The target is the tail protein from Thauera sp.

Target sequence: MAEGDGLIYNILKGKLFQKQIDMENDTLKLALVTGYTPDIDTHVGYSDISGSELSGTGYTAGGAALANATVTIDTDNDKAYVDADNVTWAAIDAGTPSHAILYSDTATGKPLICYWELTTATNGGSYTLAFDSGGIIEAA

Starting minibinder sequence: SEAEVDALTDELMAEFERYLAEEGLGEGFRAKRAEIRRLVRRKVRRFLRRLERGESSLSAEEQLARMIEEAKLLAEPGAQVIAVPNDPVLQ

Predicted starting complex, target first:
């Protein structure tokens, strides 16, 4: 288990089939939590993780919104992927997150999308989650 | 082409280095050059791909301004960049 490792919550699969989450047009937010133990089967919405959310300077409950979320359909490689700008907290001193959790702030129930594991402490400066060049979430 | 992406990326990196040096962030830029280049290259690639498909979102001027501000944040002392590679896969 390493920093940056991530998994999709199973609720996402259902919500996509039900047309309840629009990965391009929903407001997607990235929350930072600590002391959280993921359960991709039973954790379904923001209310399941809000009790573990960071508190401290520079962090606002609910997390940071993604900018420029885009879905790309890549038929040459038999996949589609979601991409967005990197997320930065400009001046955060709120302890050490254990996970970053992406969720839809728009869809009913604020359904969870995925998480990444984190081990790097905040330090009062900027804290940037840098997404991979291949995107954030891949459907293959 | 990836060659076009790299050429424009390198041009912007040179421009950003000059700009950030004037802002007192020259050392920070050098310390985070690889991270800043990945950010710029990623945005350049997305921009050029959208042009090829006739799609648009932000003007080139707005995208450049956002790139500069992000680069400044990465170049600041104490800035932390956490890579989140190999995104979750929906099967």
């Amino acid at each position: 288990m390493a920093e940056g490792d991530g998994l999709i919550y199973n609720i996402l699969k259902g919500k996509l089939f039900q047309k309840q989450i629009d990965m391009e047009n929903d407001t997607l937010k990235l929350a930072l939590v600590t002391g959280y133990t993921p359960d991709i089967d039973t954790h379904v919405g923001y209310s399941d993780i809000s009790g573990s959310e960071l508190s401290g300077t520079g962090y606002t409950a609910g997390g940071a919104a993604l900018a420029n979320a885009t879905v790309t359909i890549d038929t040459d490689n038999d996949k589609a992927y979601v991409d967005a700008d990197n997320v930065t907290w400009a001046a955060i001193d709120a302890g050490t997150p254990s996970h970053a959790i992406l969720y839809s702030d728009t869809a009913t129930g604020k359904p969870l999308i995925c998480y990444w594991e984190l081990t790097t402490a905040t330090n009062g400066g900027s804290y940037t989650l840098a997404f991979d060049s291949g995107g954030i979430i891949e459907a293959a | 082409s990836e060659a076009e992406v790299d050429a424009l990326t390198d041009e912007l990196m040179a421009e950003f280095e000059r700009y950030l040096a004037e802002e007192g962030l020259g050392e920070g830029f050098r310390a985070k050059r690889a991270e800043i280049r990945r950010l710029v290259r990623r945005k350049v690639r997305r921009f050029l791909r959208r042009l090829e498909r006739g799609e648009s979102s932000l003007s080139a001027e707005e995208q450049l301004a956002r790139m500069i501000e992000e680069a400044k944040l990465l170049a600041e002392p104490g800035a932390q960049v956490i890579a989140v590679p190999n995104d979750p896969v929906l099967q």

All structures and binding outcomes here are computed predictions, and none has been tested by experiment.

## Candidate 1: Q80R and I82E

Both mutations lie in the binder's strand, which pairs with the target backbone at S126, T128 and A130. Binder Q80 also hydrogen-bonds to target A121 and N123, while I82 rests against target E3, T120, Y127 and L129. The predicted interaction suffers, and the starting sequence remains the working design. No reliable binding mode emerges. A charge in the largely nonpolar surroundings of I82 is a plausible cause, though neither mutation is tested alone.

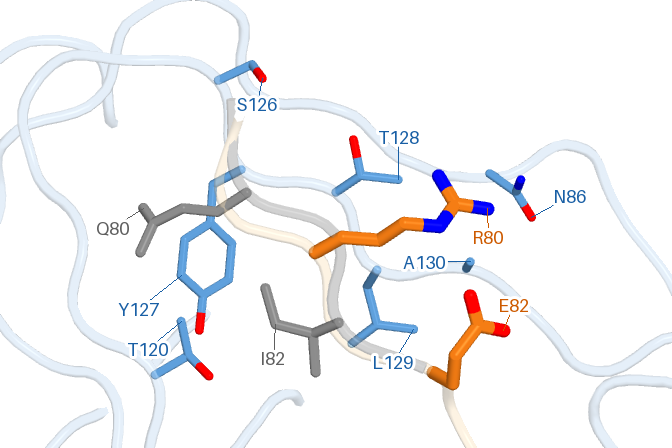
Q80R and I82E near target T120, Y127 and L129, with old side chains gray, new ones orange and target residues blue. Throughout, dashed lines are the polar contacts of just the one model drawn; the description keeps to bonds found in a majority of the models.

## Candidate 2: V84I and L90F

Binder V84, in the strand, touches target W116 and F131, and L90, in the C-terminal loop, touches target I8, K13 and A139. The variant is predicted to bind about as well as the working design, which is kept. I84 additionally reaches target L129, and F90 reaches target L12 and L16 but loses a backbone bond to A140. Both sites appear to accept larger hydrophobic residues, with no net gain.

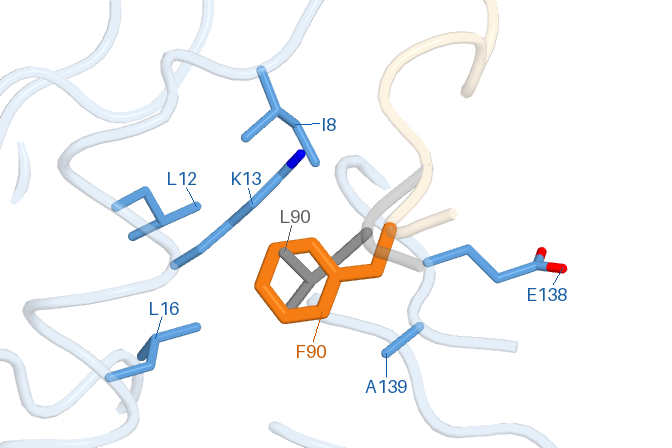
L90F beside target I8, L12, K13 and L16.

## Candidate 3: L73E and Q80K

L73, in the binder's third helix, lies against target T88, and binder Q80 hydrogen-bonds to target A121 and N123. In the predictions, this variant performs worse than the working design and is dropped. Its position on the target is uncertain. Replacing leucine with a charged residue may weaken the helix's packing, but Q80K could also contribute.

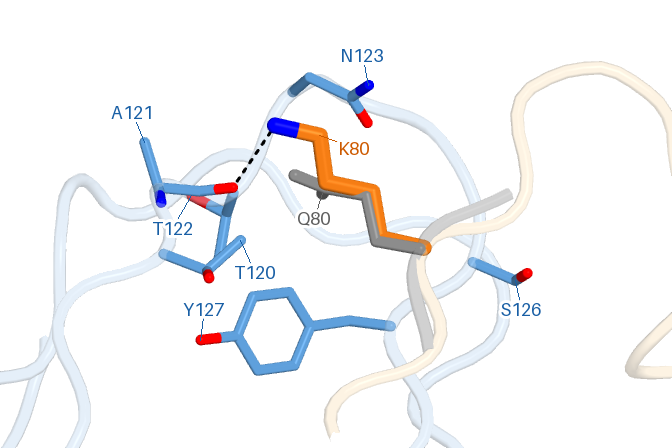
Q80K beside target A121, N123 and Y127.

## Candidate 4: E70K and P88L

Binder E70, in the third helix, sits near the like-charged target D85, and loop residue P88 nestles against target G6, I8, C114 and W116. Introducing the pair lowers predicted affinity, so it is not retained. The complex cannot be modelled with confidence. Since lysine should relieve the repulsion, losing the compact, rigid proline seems the likelier cause.

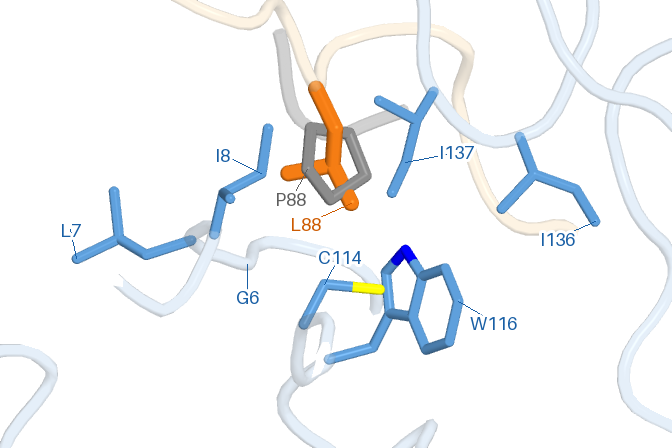
P88L among target G6, I8, C114 and W116.

## Candidate 5: A79Q and I82E

Binder A79, just before the strand, only grazes target S126, whereas I82 packs with target Y127 and L129. The modelled interaction suffers, and the working design stands. No dependable placement is found. Two weaker candidates now share I82E, which strengthens the suspicion that a carboxylate is unsuited to this site.

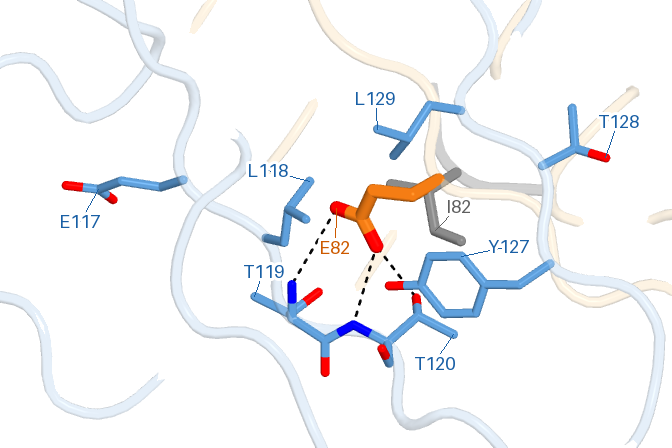
I82E near target T120, Y127 and L129.

## Candidate 6: A79T and P88I

These mutations flank the binder's strand, replacing A79 at the edge of target S126 and P88 on the patch around target I8 and W116. Next to the working design, the variant is expected to bind worse, and it is discarded. Its bound arrangement is unresolved. As in candidate 4, a branched side chain may be unable to reproduce the loop shape that proline sets.

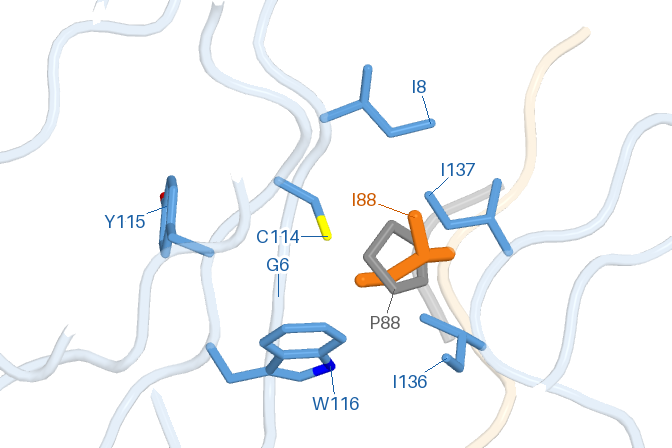
P88I beside target I8, C114 and W116.

## Candidate 7: R53Y and V81T

R53, in the binder's second helix, has no persistent target contact, and strand residue V81 only brushes target T128 and A130. The variant is predicted to perform on par with the working design and is not adopted. Y53 and T81 engage the target as little as their predecessors do, which probably explains the tolerance.

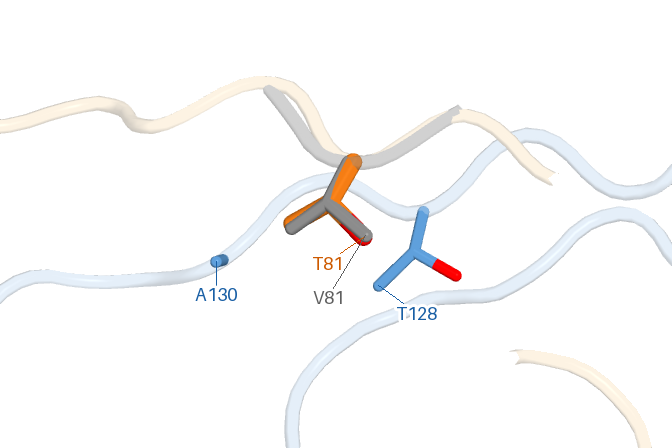
V81T next to target T128 and A130.

## Candidate 8: R49Y and Q91V

Binder R49, in the second helix, hydrogen-bonds to target Y81, and the terminal Q91 scarcely meets target A140. Introducing these mutations greatly raises predicted affinity, and the variant becomes the working design. Y49 lies across target T70 and T72 and hydrogen-bonds to the backbone of I73, while binder K43 and R46 gain packing nearby. V91 stays peripheral. The tyrosine, which offers both a flat ring and a hydroxyl, is therefore the likelier source of the gain, although it is not isolated.

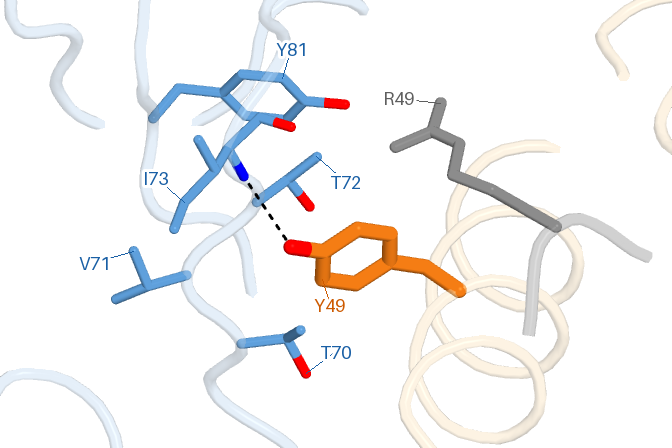
R49Y with target T70, T72, I73 and Y81.

## Candidate 9: V84M and V89K

Binder V84 contacts target W116 and F131 from the strand, and loop residue V89 leans on target E138. The computed interaction benefits, and both mutations are carried forward. M84 keeps the aromatic contacts and adds packing with target L129 and A130, while K89 only skims target I8 and E138. Flexible methionine may fill this hydrophobic site more fully, though lysine near an acidic residue could also help.

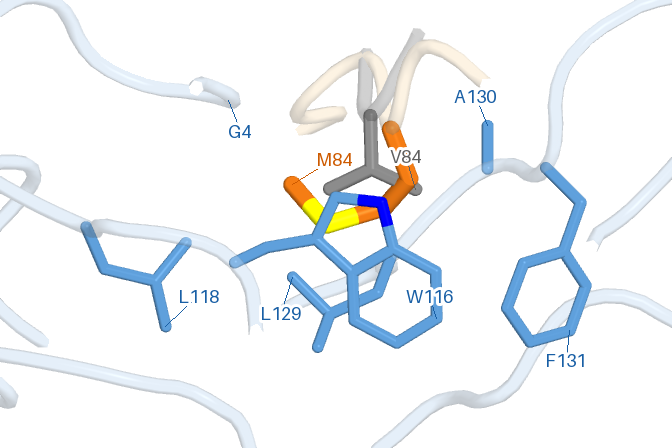
V84M among target W116, L129, A130 and F131.

## Candidate 10: Y49R and Q80R

Binder Y49 covers target T70 and T72, and Q80 hydrogen-bonds to target A121 and N123. The variant is predicted to bind far worse than the working design and is set aside. R49 makes only a hydrogen bond to target T72, whereas R80 preserves the strand pairing and the bond to target A121. The contacts thus point to loss of the tyrosine, in agreement with candidate 8.

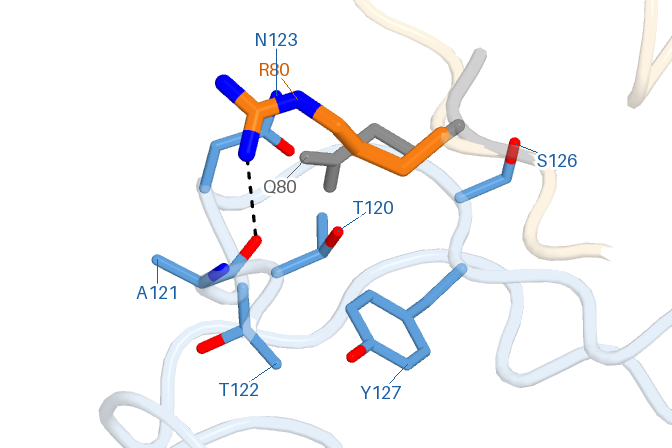
Q80R alongside target T120, A121, N123 and Y127.

## Candidate 11: K43F and K89Q

K43, in the binder's second helix, forms a salt bridge with target D85, and binder K89 lightly touches target I8 and E138. As modelled, the variant performs far worse than the working design, which is kept. F43 finds no stable partner, Q89 remains marginal, and binder R42 loses its salt bridge to target D83. Weaker charge pairing with this acidic patch is the probable reason.

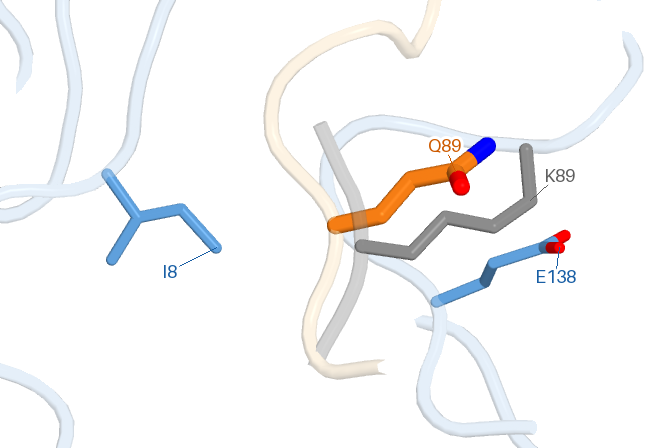
K89Q near target I8 and E138.

## Candidate 12: R46F and Y49M

In the second helix, binder R46 forms salt bridges with target D83 and D85 and bonds to the backbone of N68 and A84. Binder Y49 engages target T70, T72 and I73. The mutations lower predicted affinity and are not kept. F46 covers much the same surface without the polar bonds, and M49 touches only target T70. Nonpolar packing apparently cannot replace the lost salt bridges and hydrogen bonds.

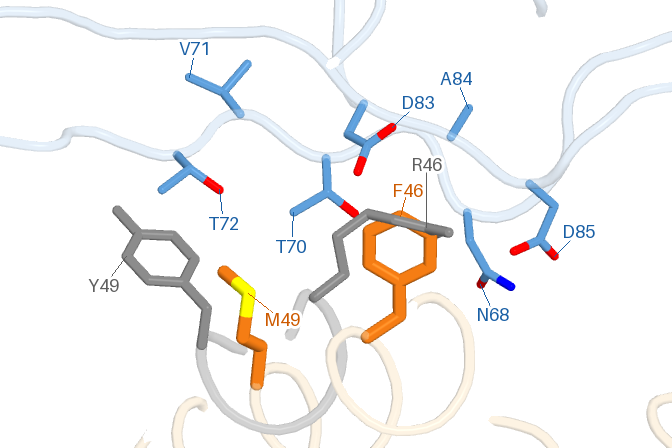
R46F and Y49M facing target T70, T72, D83 and D85.

## Candidate 13: Q80R and D87F

Binder Q80 hydrogen-bonds to target A121 and N123, while D87, in the C-terminal loop, has no lasting contact. The predicted interaction benefits, making this the working design. R80 retains the strand pairing and rests on target T120 and N123. F87 settles against target G6, L7, I8, C114, W116 and I137, largely the patch that binder P88 occupies in the starting design, and its backbone pairs with target I136 and E138. Covering this hydrophobic surface with a ring plausibly drives the gain, with the share of R80 unknown.

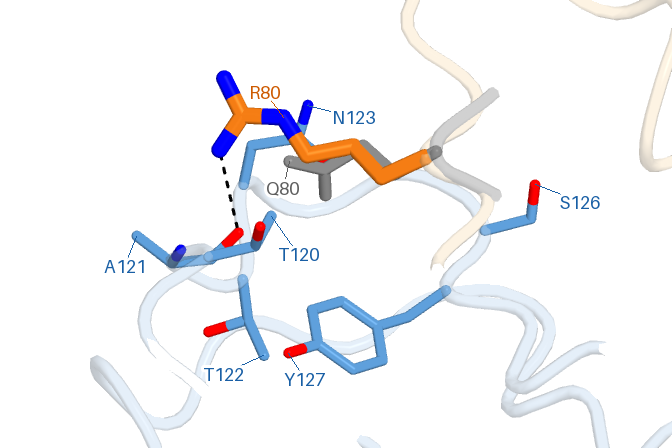
Q80R beside target T120, A121 and N123.

## Candidate 14: A79P and I82L

Binder A79 makes glancing contact with target S126, and I82 sits against target E3, T120, Y127 and L129. Next to the working design, the variant is expected to bind far worse, and it is dropped. No trustworthy complex is obtained, so contacts cannot explain the loss. Proline may distort the entry to the strand, or position 82 may need isoleucine's strand-favoring β-branched shape.

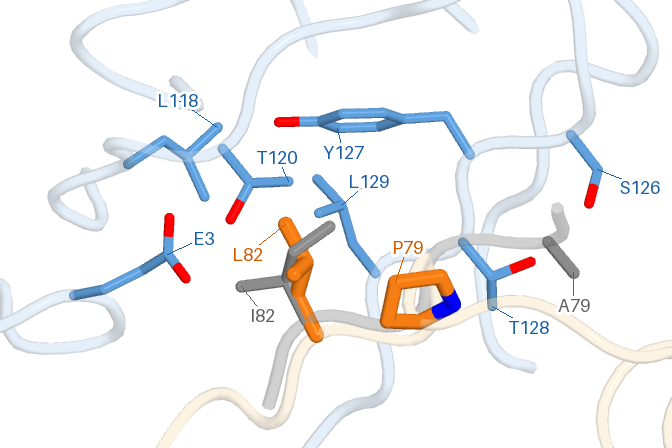
I82L and A79P near target T120, S126, Y127 and L129.

## Candidate 15: Y49R and F87L

Binder Y49 lies over target T70 and T72, and F87 fills the patch around target I8 and W116. The variant's predicted performance falls far below that of the working design, which stands. R49 hardly reaches target T72, and L87 loses target L7, I137 and the backbone bond to E138. Both sites look less well covered without their rings, and a new salt bridge from binder K89 to target E138 evidently does not compensate.

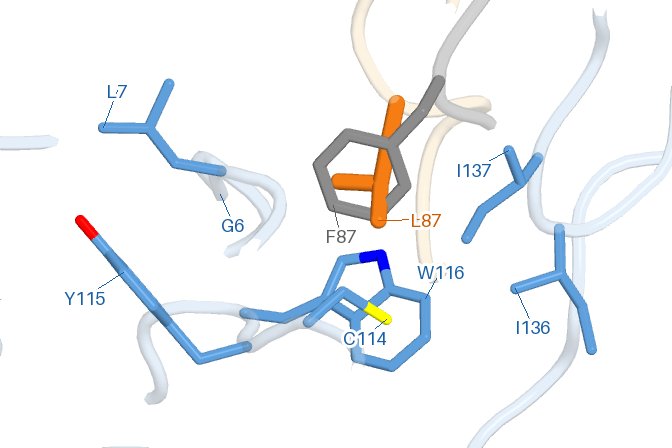
F87L among target L7, C114, W116 and I137.

## Candidate 16: Q63L and F87Y

Q63, in the binder's third helix, hydrogen-bonds to target N68, and F87 combines hydrophobic packing with backbone bonds to target I136 and E138. Introducing the pair lowers computed affinity, so the working design is unchanged. L63 makes no regular contact. Y87 bonds to the backbone of target Y115 and W116 but gives up the pairing with I136 and E138. Its hydroxyl may pull the loop out of position, though the lost glutamine bond could matter too.

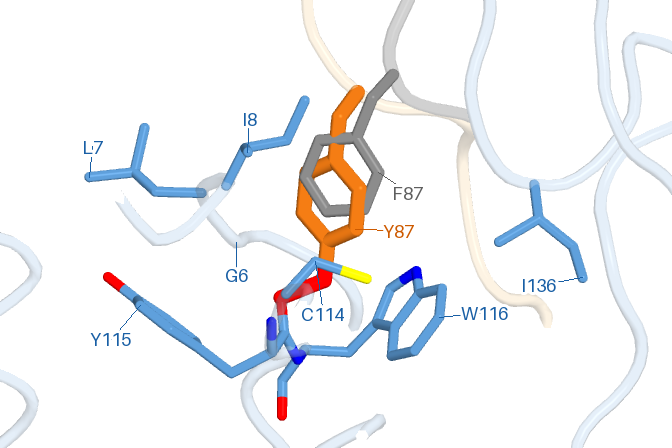
F87Y with target I8, Y115, W116 and I136.

## Candidate 17: I82D and P85V

Binder I82 packs with target Y127 and L129, and P85, just past the strand, touches target G4 and bonds through its backbone to target W116. The predicted interaction suffers severely, and the mutations are rejected. The binder has no well-defined placement. The result fits the earlier losses with an acidic residue at position 82, although removing proline may also loosen the loop.

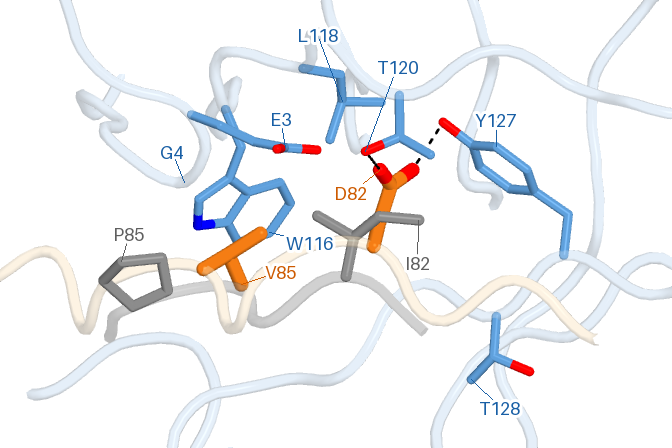
I82D and P85V near target G4, W116, T120 and Y127.

## The best design and what the predictions favor

Candidate 13 is the best design overall. It carries R49Y, Q80R, V84M, D87F, V89K and Q91V, has a confidently modelled interface, and is predicted to bind far better than the starting design.

Final sequence: SEAEVDALTDELMAEFERYLAEEGLGEGFRAKRAEIRRLVRRKVRRFLYRLERGESSLSAEEQLARMIEEAKLLAEPGARVIAMPNFPKLV

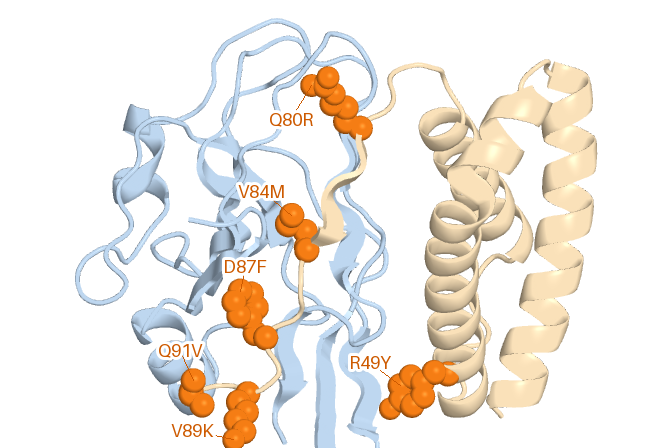
The final complex, with the target pale blue, the binder pale orange and side chains that differ from the start as orange spheres.

The predictions favor a binder that engages three regions of this target, although each residue's role is inferred from paired mutations. On the binder's second helix, they favor basic residues at 42, 43 and 46 opposite target D83 and D85, and tyrosine at 49 over target T70 and T72. Along the strand, they favor backbone pairing with target S126 through D132, isoleucine at 82, and a hydrophobic residue such as methionine at 84 against target W116 and F131. In the C-terminal loop, they favor phenylalanine at 87 on the patch around target I8, C114 and W116, with leucine or phenylalanine at 90.

Binder positions 53 and 81 tolerate the changes tried, and position 80 accommodates glutamine or arginine. The changes to avoid are those that accompany weaker predicted binding: an acidic residue or even leucine at 82, phenylalanine at 43 or 46, arginine or methionine at 49, leucine or tyrosine at 87, and replacement of proline at 85 or 88 where it rests against the target.